# Changing a minibinder against a RecT family protein

An arginine on a loop of the target, a RecT family protein, faces a cluster of acidic side chains on the starting minibinder. Around it lies a broad site that mixes charged, polar and hydrophobic surfaces. All structures and binding outcomes here are computed, and none has been checked by experiment.

Target sequence (possibly one domain of the protein): MQTNLELTADPSKEIIPAEISETELEKIHPVPGTFGDKGSFEHAQRVAKMLSTSSLVPKDFQNNVQNTMIALEMANRIGASPLMVMQNLYIVHGKPSWSSSFIISAINASKKFSPLRFEVSGEGDQYGCMAWAYDLNTGEKLEGPKVTMAMANAEGWVNKAGSKWKTMPELMMRYRSAAFFGRLYAPEILMGMQTAEEVQDVEIRTVSTEEKVKALQDKLKSIQDGK

Starting binder: MSKLTKRELKTIALMLFDILEDILYEEYDKMDEKAKEKFKELMEMGFDLLVAEEIDEDKFNEFLKKYEKFMEENFPDSELLNFLKKLINFLS

This is the structural model for those sequences.
Amino acid sequence: MQTNLELTADPSKEIIPAEISETELEKIHPVPGTFGDKGSFEHAQRVAKMLSTSSLVPKDFQNNVQNTMIALEMANRIGASPLMVMQNLYIVHGKPSWSSSFIISAINASKKFSPLRFEVSGEGDQYGCMAWAYDLNTGEKLEGPKVTMAMANAEGWVNKAGSKWKTMPELMMRYRSAAFFGRLYAPEILMGMQTAEEVQDVEIRTVSTEEKVKALQDKLKSIQDGK
Amino acid sequence: MSKLTKRELKTIALMLFDILEDILYEEYDKMDEKAKEKFKELMEMGFDLLVAEEIDEDKFNEFLKKYEKFMEENFPDSELLNFLKKLINFLS
Repeated sequence: MQTNLELTADPSKEIIPAEISETELEKIHPVPGTFGDKGSFEHAQRVAKMLSTSSLVPKDFQNNVQNTMIALEMANRIGASPLMVMQNLYIVHGKPSWSSSFIISAINASKKFSPLRFEVSGEGDQYGCMAWAYDLNTGEKLEGPKVTMAMANAEGWVNKAGSKWKTMPELMMRYRSAAFFGRLYAPEILMGMQTAEEVQDVEIRTVSTEEKVKALQDKLKSIQDGK
Repeated sequence: MSKLTKRELKTIALMLFDILEDILYEEYDKMDEKAKEKFKELMEMGFDLLVAEEIDEDKFNEFLKKYEKFMEENFPDSELLNFLKKLINFLS
């Protein structure tokens, strides 16, 4: 009988080095059913431990295998890299939240729906936006709730400090309507979390702009080196 | 002649748009009216790339060029401008 514990040390079972490059992070692909079977779960734990010790991952994931495993499961569900998930997962008032732009991209990549589309209509207080898509299995048109200026005013979104509802109301309407669509038709993608915009309407970001530019630089270098 | 895969285009577009959101929350209110108008156009272009199932490479390149011009006019010393110049050169 042959086991994974043959006479030589198995490098996959050793402590992962403290430093992992951006290129190495991009090579890590989610496994199907990260929490679904023993082999995949144990592999995800090793990957999560490796990622969590990297200085390249956001602070909320550093030395936090549990959060990193959640990011791996999310990456698996939406077909995104773990680093991309971790950069878009925000902690707002102690709750993990998604950026709205990332949620829109995740819904569109899920292959459950046609690409999200946005219908802007109405005037004054009825000026608003509805997100919609087709269900790709049934062909049914799925419509989310229309988000209106009346709703934004009544719910107090417009008057929150730092709110962009006065400045870019059409963007905010799209974000809210996309979040409502996702919560209604694809709650598994949201995993029960709110968007950062829903919780705050004010930016709370755990990754600095400087870190984001560094990640872009590393991404392009990785692409160039692979050529 | 695509030097980037569709996944790479989407990833970079998402990352670039995330930085536009930082600019929206941190810098937009300080901009003059001409800069605000150009920024809104840039946000709309970026949003249209994000909602597309697959990124149109010509629209991506147009987005990059407008983004570079915006950064050159408003944030000429930024590292992001240096990155945008390098990316545009790589794709040319």

The arginine is Arg205. The binder has 92 residues, so higher numbers always belong to the target, and lower numbers are the binder's unless marked otherwise. Binder helix 1 runs across the site, helix 2 meets the patch around Phe118 and Leu171, and helix 4 lies against the target helix bearing Leu216 and Leu220. Each round makes one change to the working design, the best so far.

## Round 1: F17T

Problem: If the binder carries F17T, is its binding predicted to get stronger?

Solution: No, it is predicted to weaken, so Phe17 stays. This helix 1 ring packs against Ser101. Threonine is smaller and more polar and may leave that surface uncovered, but its modelled placement is too uncertain to confirm this.

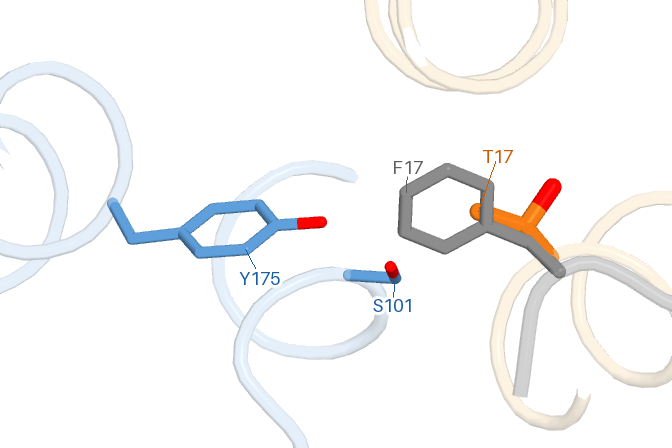
F17T beside target Ser101 and Tyr175, with the old side chain gray, the new one orange and target residues blue. These views use one predicted model apiece and draw its polar contacts as dashes; a bond that most other predictions lack is treated as absent in the text.

## Round 2: T11E

Problem: Is T11E a help, a hindrance or neither for predicted binding?

Solution: A help, and it enters the working design. Thr11, in helix 1, rests on target Met84. Glutamate keeps that contact and reaches Lys219, packing against it and forming a salt bridge. Ile12 also gains contact with Lys219. The new charge pair probably outweighs any repulsion from nearby target Glu26.

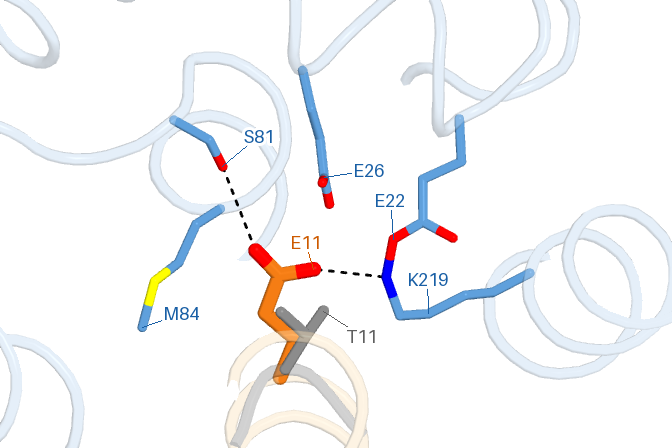
T11E with target Glu26, Met84 and Lys219.

## Round 3: Y25I

Problem: Is the Y25I variant expected to bind the target worse?

Solution: Yes, worse, and Tyr25 remains. From helix 1, the tyrosine lies against Lys164 and Glu203, whereas isoleucine touches Arg205 instead. Phe17 and Glu21 gain packing on Tyr175, but helix 2 loses contacts with Leu171 and Ser101. A broad ring seems to cover these long target side chains better than a short, branched group.

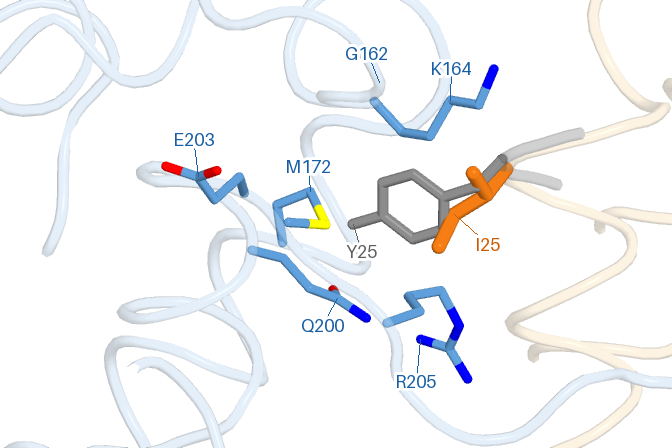
Y25I with target Lys164, Glu203 and Arg205.

## Round 4: K86E

Problem: Does K86E undermine what the working design does well in the model?

Solution: No, it keeps pace, and Lys86 is retained. This helix 4 lysine only grazes Leu220, while glutamate packs against it. Neither forms a salt bridge with the target, which may be why reversing the charge matters so little.

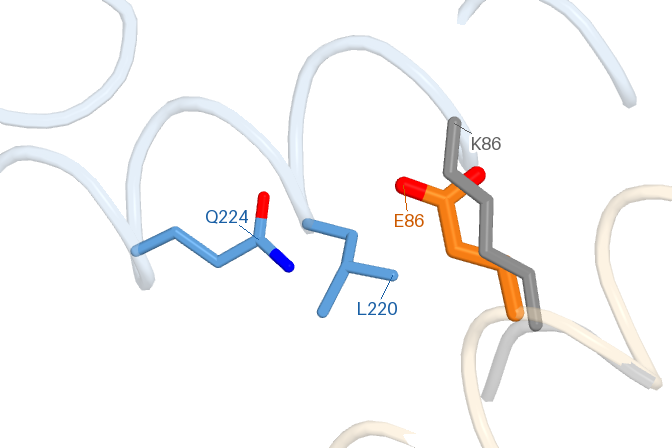
K86E near target Leu220 and Gln224.

## Round 5: L42V

Problem: Would L42V strengthen the computed binding?

Solution: No, it stays about the same, and the change is dropped. Neither leucine nor valine at this helix 2 position makes a lasting contact with the target. Elsewhere, Ile19 gains Val213 and Phe90 loses Ile223, with no clear net effect.

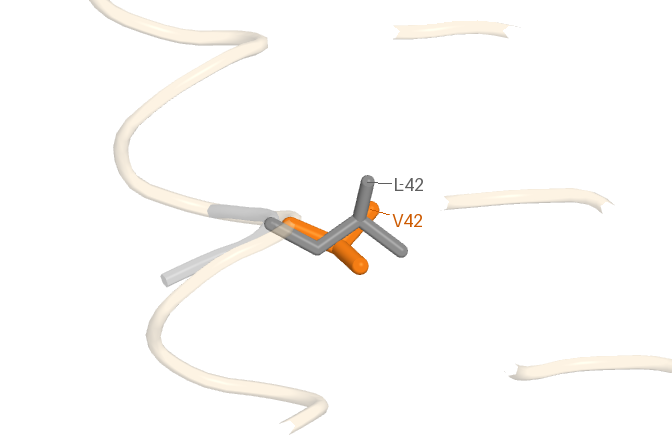
L42V, with no target residue close enough to be drawn.

## Round 6: D18Q

Problem: What is the predicted verdict on D18Q: help, hindrance or neither?

Solution: A help, so Gln18 joins Glu11 in the working design. Asp18, in helix 1, forms salt bridges with Arg205 and Lys212 and a hydrogen bond to target Tyr90. Glutamine gives these up and hydrogen-bonds to target Asn88, Ser99 and Ser101. Its longer, neutral side chain both donates and accepts hydrogen bonds, which plausibly suits this polar patch. Asp22 still pairs with Arg205 and Lys212, perhaps making the aspartate at 18 dispensable.

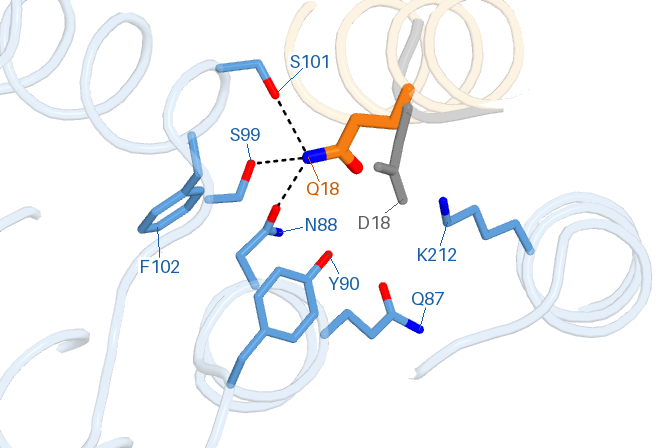
D18Q with target Asn88, Tyr90, Ser99, Ser101 and Lys212.

## Round 7: K86E

Problem: With Gln18 now in place, is the K86E variant predicted to bind worse?

Solution: No, about equally, and the working design keeps Lys86. Glutamate again turns a glancing touch on Leu220 into packing. The repeat suggests that this helix 4 position accepts either charge.

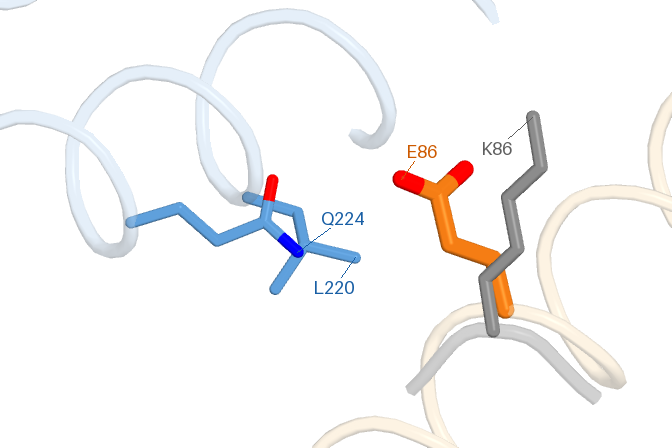
K86E beside target Leu220 and Gln224.

## Round 8: L80T

Problem: Does L80T undermine the working design's predicted binding?

Solution: No, it builds on it, and Thr80 is carried forward. Leu80, in helix 4, packs on Val213, while the smaller threonine only brushes Val213 and Thr209. Ile19 gains Thr209 and Phe90 gains Lys227, although Val51 loses a backbone hydrogen bond to Asn108. The residue's own contacts do not explain the improvement; less bulk may let the helices settle differently.

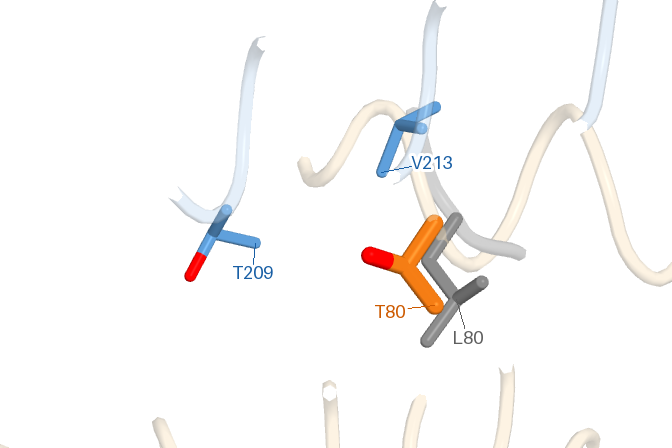
L80T with target Thr209 and Val213.

## Round 9: E11M

Problem: If the binder carries E11M, does modelled binding get stronger?

Solution: No, it gets far weaker, so Glu11 stays. Methionine packs on target Met84 and Lys219 but cannot form the salt bridge, and Ile12 loses its contact with that lysine. Since methionine has similar reach, the benefit of glutamate over the original threonine probably comes from its charge.

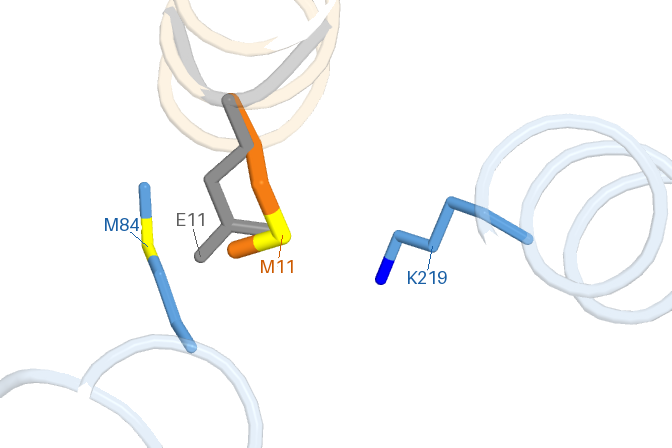
E11M with target Met84 and Lys219.

## Round 10: D29L

Problem: Does D29L help predicted binding, hinder it or do neither?

Solution: It hinders, and Asp29 is kept. This helix 1 aspartate forms a salt bridge with Lys164, whereas leucine packs on Thr167. The backbone hydrogen bond between Leu24 and Lys164 also disappears. A hydrophobic contact appears to be a poor trade for the polar interactions holding this target loop.

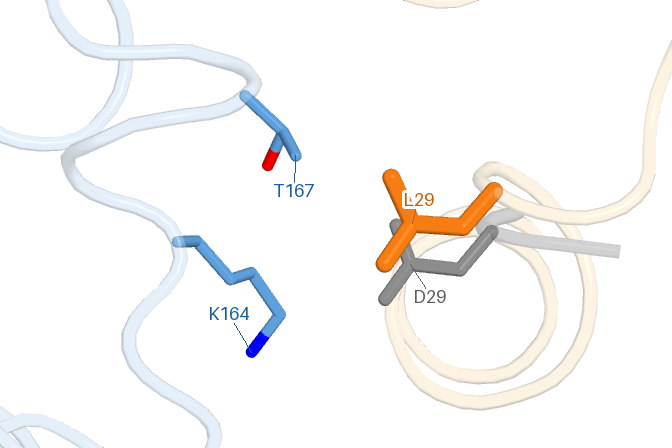
D29L with target Lys164 and Thr167.

## Round 11: I19E

Problem: Should we expect the I19E variant to bind worse?

Solution: Yes, worse, so Ile19 remains. From helix 1 it packs on Thr209 and Lys212. Glutamate makes only faint contact with these and with Val213 and Leu216, and forms no salt bridge with the lysine. Ile12 and Leu16 also lose Leu216. A charge probably disturbs this largely hydrophobic seam.

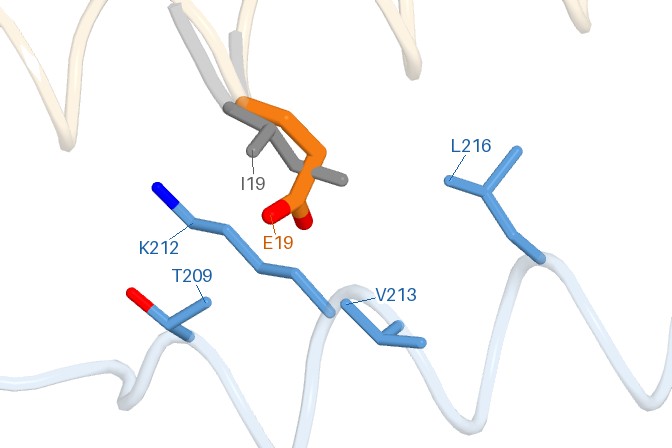
I19E with target Thr209, Lys212, Val213 and Leu216.

## Round 12: D22E

Problem: Does D22E undercut the working design's computed hold on the target?

Solution: Yes, severely, and Asp22 stays. This helix 1 aspartate bridges to Arg205 and Lys212 and hydrogen-bonds to Thr209. Of those partners, glutamate keeps only Arg205. Ile19 also loses Thr209, and Tyr25 loses Arg205. The charge is unchanged, so the extra methylene likely carries the carboxylate past the spot where all its partners can reach it.

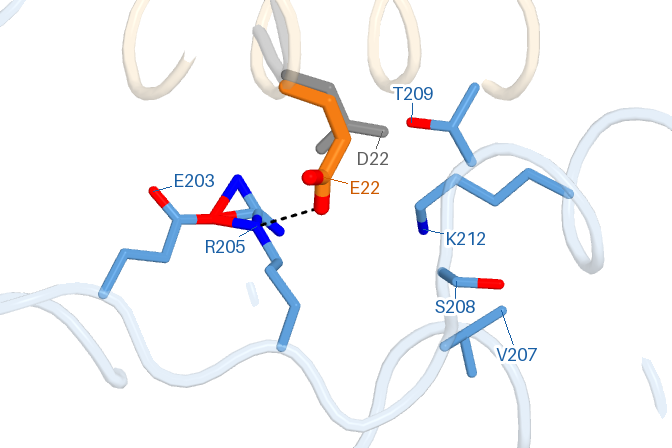
D22E with target Arg205, Thr209 and Lys212.

## Round 13: E21W

Problem: Would E21W make the predicted binding stronger?

Solution: No, much weaker, and the change is discarded. Glu21, in helix 1, hydrogen-bonds to Ser101 and Tyr175. Tryptophan keeps a bond to Tyr175 and packs on Leu171, Met172 and Tyr175, but loses Ser101. Leu50 loses Ser101 and Ile104, and the salt bridge from Asp29 to Lys164 breaks. Added packing apparently cannot replace the carboxylate's polar links, and the bulky ring may displace its neighbours.

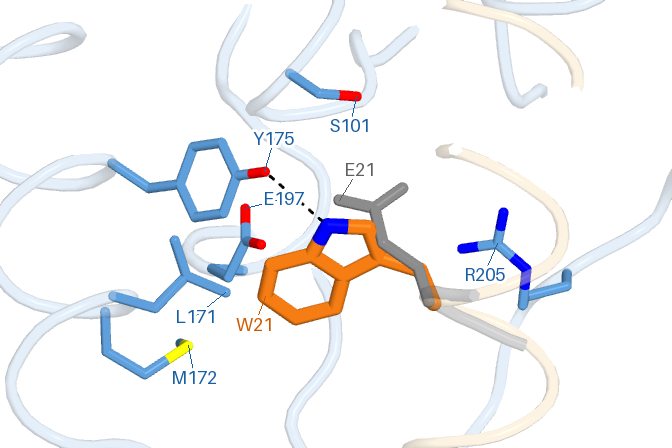
E21W with target Ser101, Leu171, Met172 and Tyr175.

## Round 14: F83L

Problem: In the model, is F83L a help, a hindrance or neither for binding?

Solution: A hindrance, so Phe83 is retained. Its ring extends from helix 4 across Leu216, Gln217 and Leu220. Leucine keeps Leu216 and Gln217 and touches Val213, but misses Leu220. Ile19 and Tyr25 also lose Thr209 and Arg205, respectively. Hydrophobic character alone seems insufficient without the ring's reach.

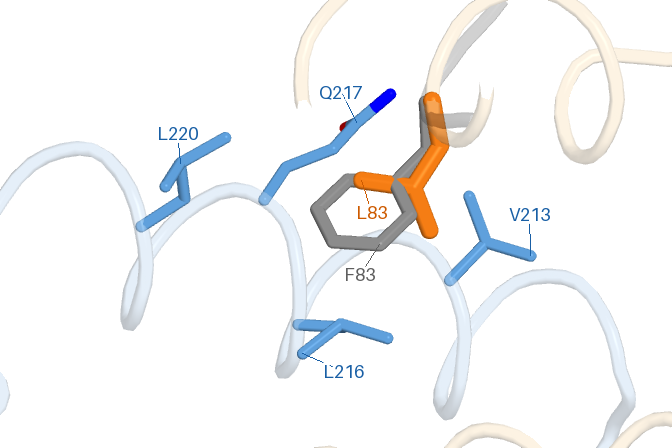
F83L with target Val213, Leu216, Gln217 and Leu220.

## Round 15: E21A

Problem: Is the E21A variant predicted to bind the target worse?

Solution: Yes, far worse, and Glu21 stays. Alanine loses the hydrogen bonds to Ser101 and Tyr175 and makes no stable target contact. With a tiny side chain and a bulky one both faring badly, crowding cannot be the whole explanation. The likely need is a polar group that links both target hydroxyls.

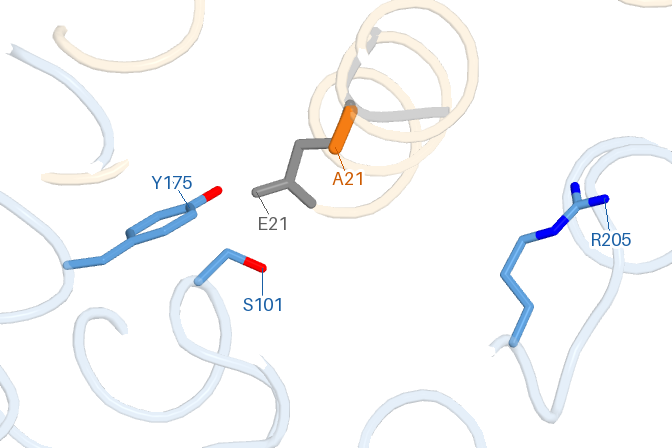
E21A with target Ser101, Tyr175 and Arg205.

## Round 16: L87M

Problem: Does L87M erode the working design's modelled binding?

Solution: No, it holds level, and Leu87 remains. Leucine and methionine at this helix 4 position both pack on Leu220. They are similar in size and hydrophobicity, so either can presumably do the job.

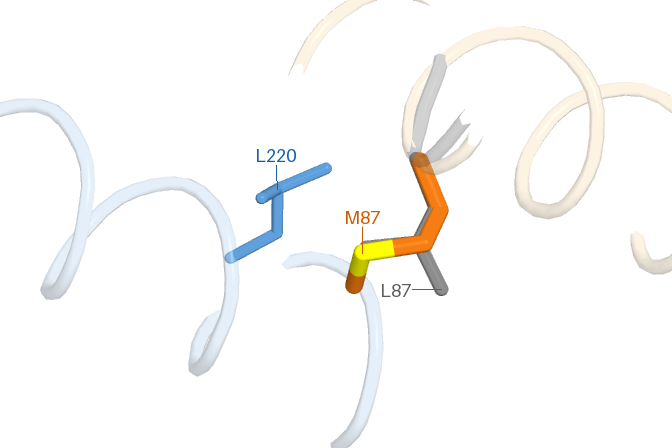
L87M against target Leu220.

## Round 17: F83V

Problem: If the binder carries F83V, is stronger binding expected?

Solution: No, weaker, and the working design keeps Phe83. Valine touches Leu216 and Gln217 but, like leucine, falls short of Leu220. The same helix 1 contacts with Thr209 and Arg205 vanish. Both results suggest that the ring spans this target helix and helps keep binder helix 1 seated.

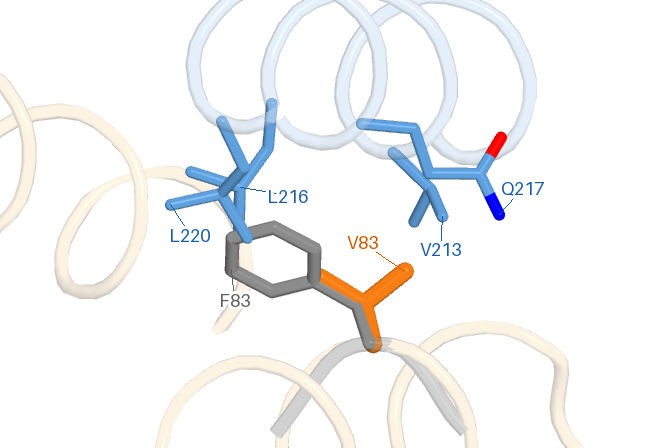
F83V with target Leu216, Gln217 and Leu220.

## Round 18: E11R

Problem: How does E11R affect predicted binding: help, hindrance or neither?

Solution: It is a large hindrance, so Glu11 is kept. Arginine still packs on target Met84, but the salt bridge to Lys219 is gone and a positive charge now sits near that lysine. Ile12 loses Lys219, and Asp22 loses its salt bridge to Arg205. Glutamate outperforms threonine, methionine and arginine here, most likely because it alone complements the lysine's charge.

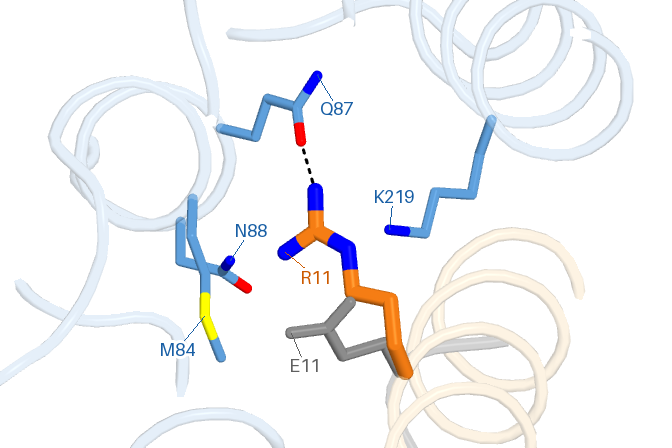
E11R with target Met84, Gln87, Asn88 and Lys219.

## The final design: T11E, D18Q and L80T

The best design overall is the one reached in round 8. Its modelled interface is confident, and it is predicted to bind far better than the starting binder.

Final binder: MSKLTKRELKEIALMLFQILEDILYEEYDKMDEKAKEKFKELMEMGFDLLVAEEIDEDKFNEFLKKYEKFMEENFPDSETLNFLKKLINFLS

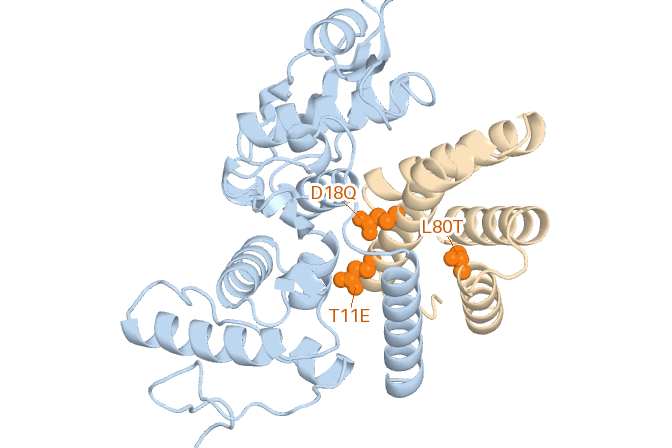
The whole final complex, with the target pale blue, the binder pale orange and the side chains that differ from the start as orange spheres.

## What this target wants from a binder

The predictions favor precisely placed polar groups along helix 1: glutamate at 11 for Lys219, glutamine at 18 for target Asn88, Ser99 and Ser101, and glutamate at 21 for Ser101 and Tyr175. They favor aspartate at 22 for Arg205, Thr209 and Lys212, and again at 29 for Lys164. Length and charge both appear to matter.

Among these groups, the models prefer aromatic rings at 17 and 25 and hydrophobic isoleucine at 19. On helix 4, they favor phenylalanine at 83, reaching to Leu220, and threonine over leucine at 80. Positions 42, 86 and 87 tolerate the changes tried. Met43, Glu44, Phe47 and Leu50 form helix 2's share of the interface, but their preferences are untested.

The predictions argue against replacing the acids at 11, 21 or 29 with hydrophobic side chains, putting a positive charge at 11 or an acid at 19, lengthening Asp22, and shrinking the rings at 17, 25 or 83.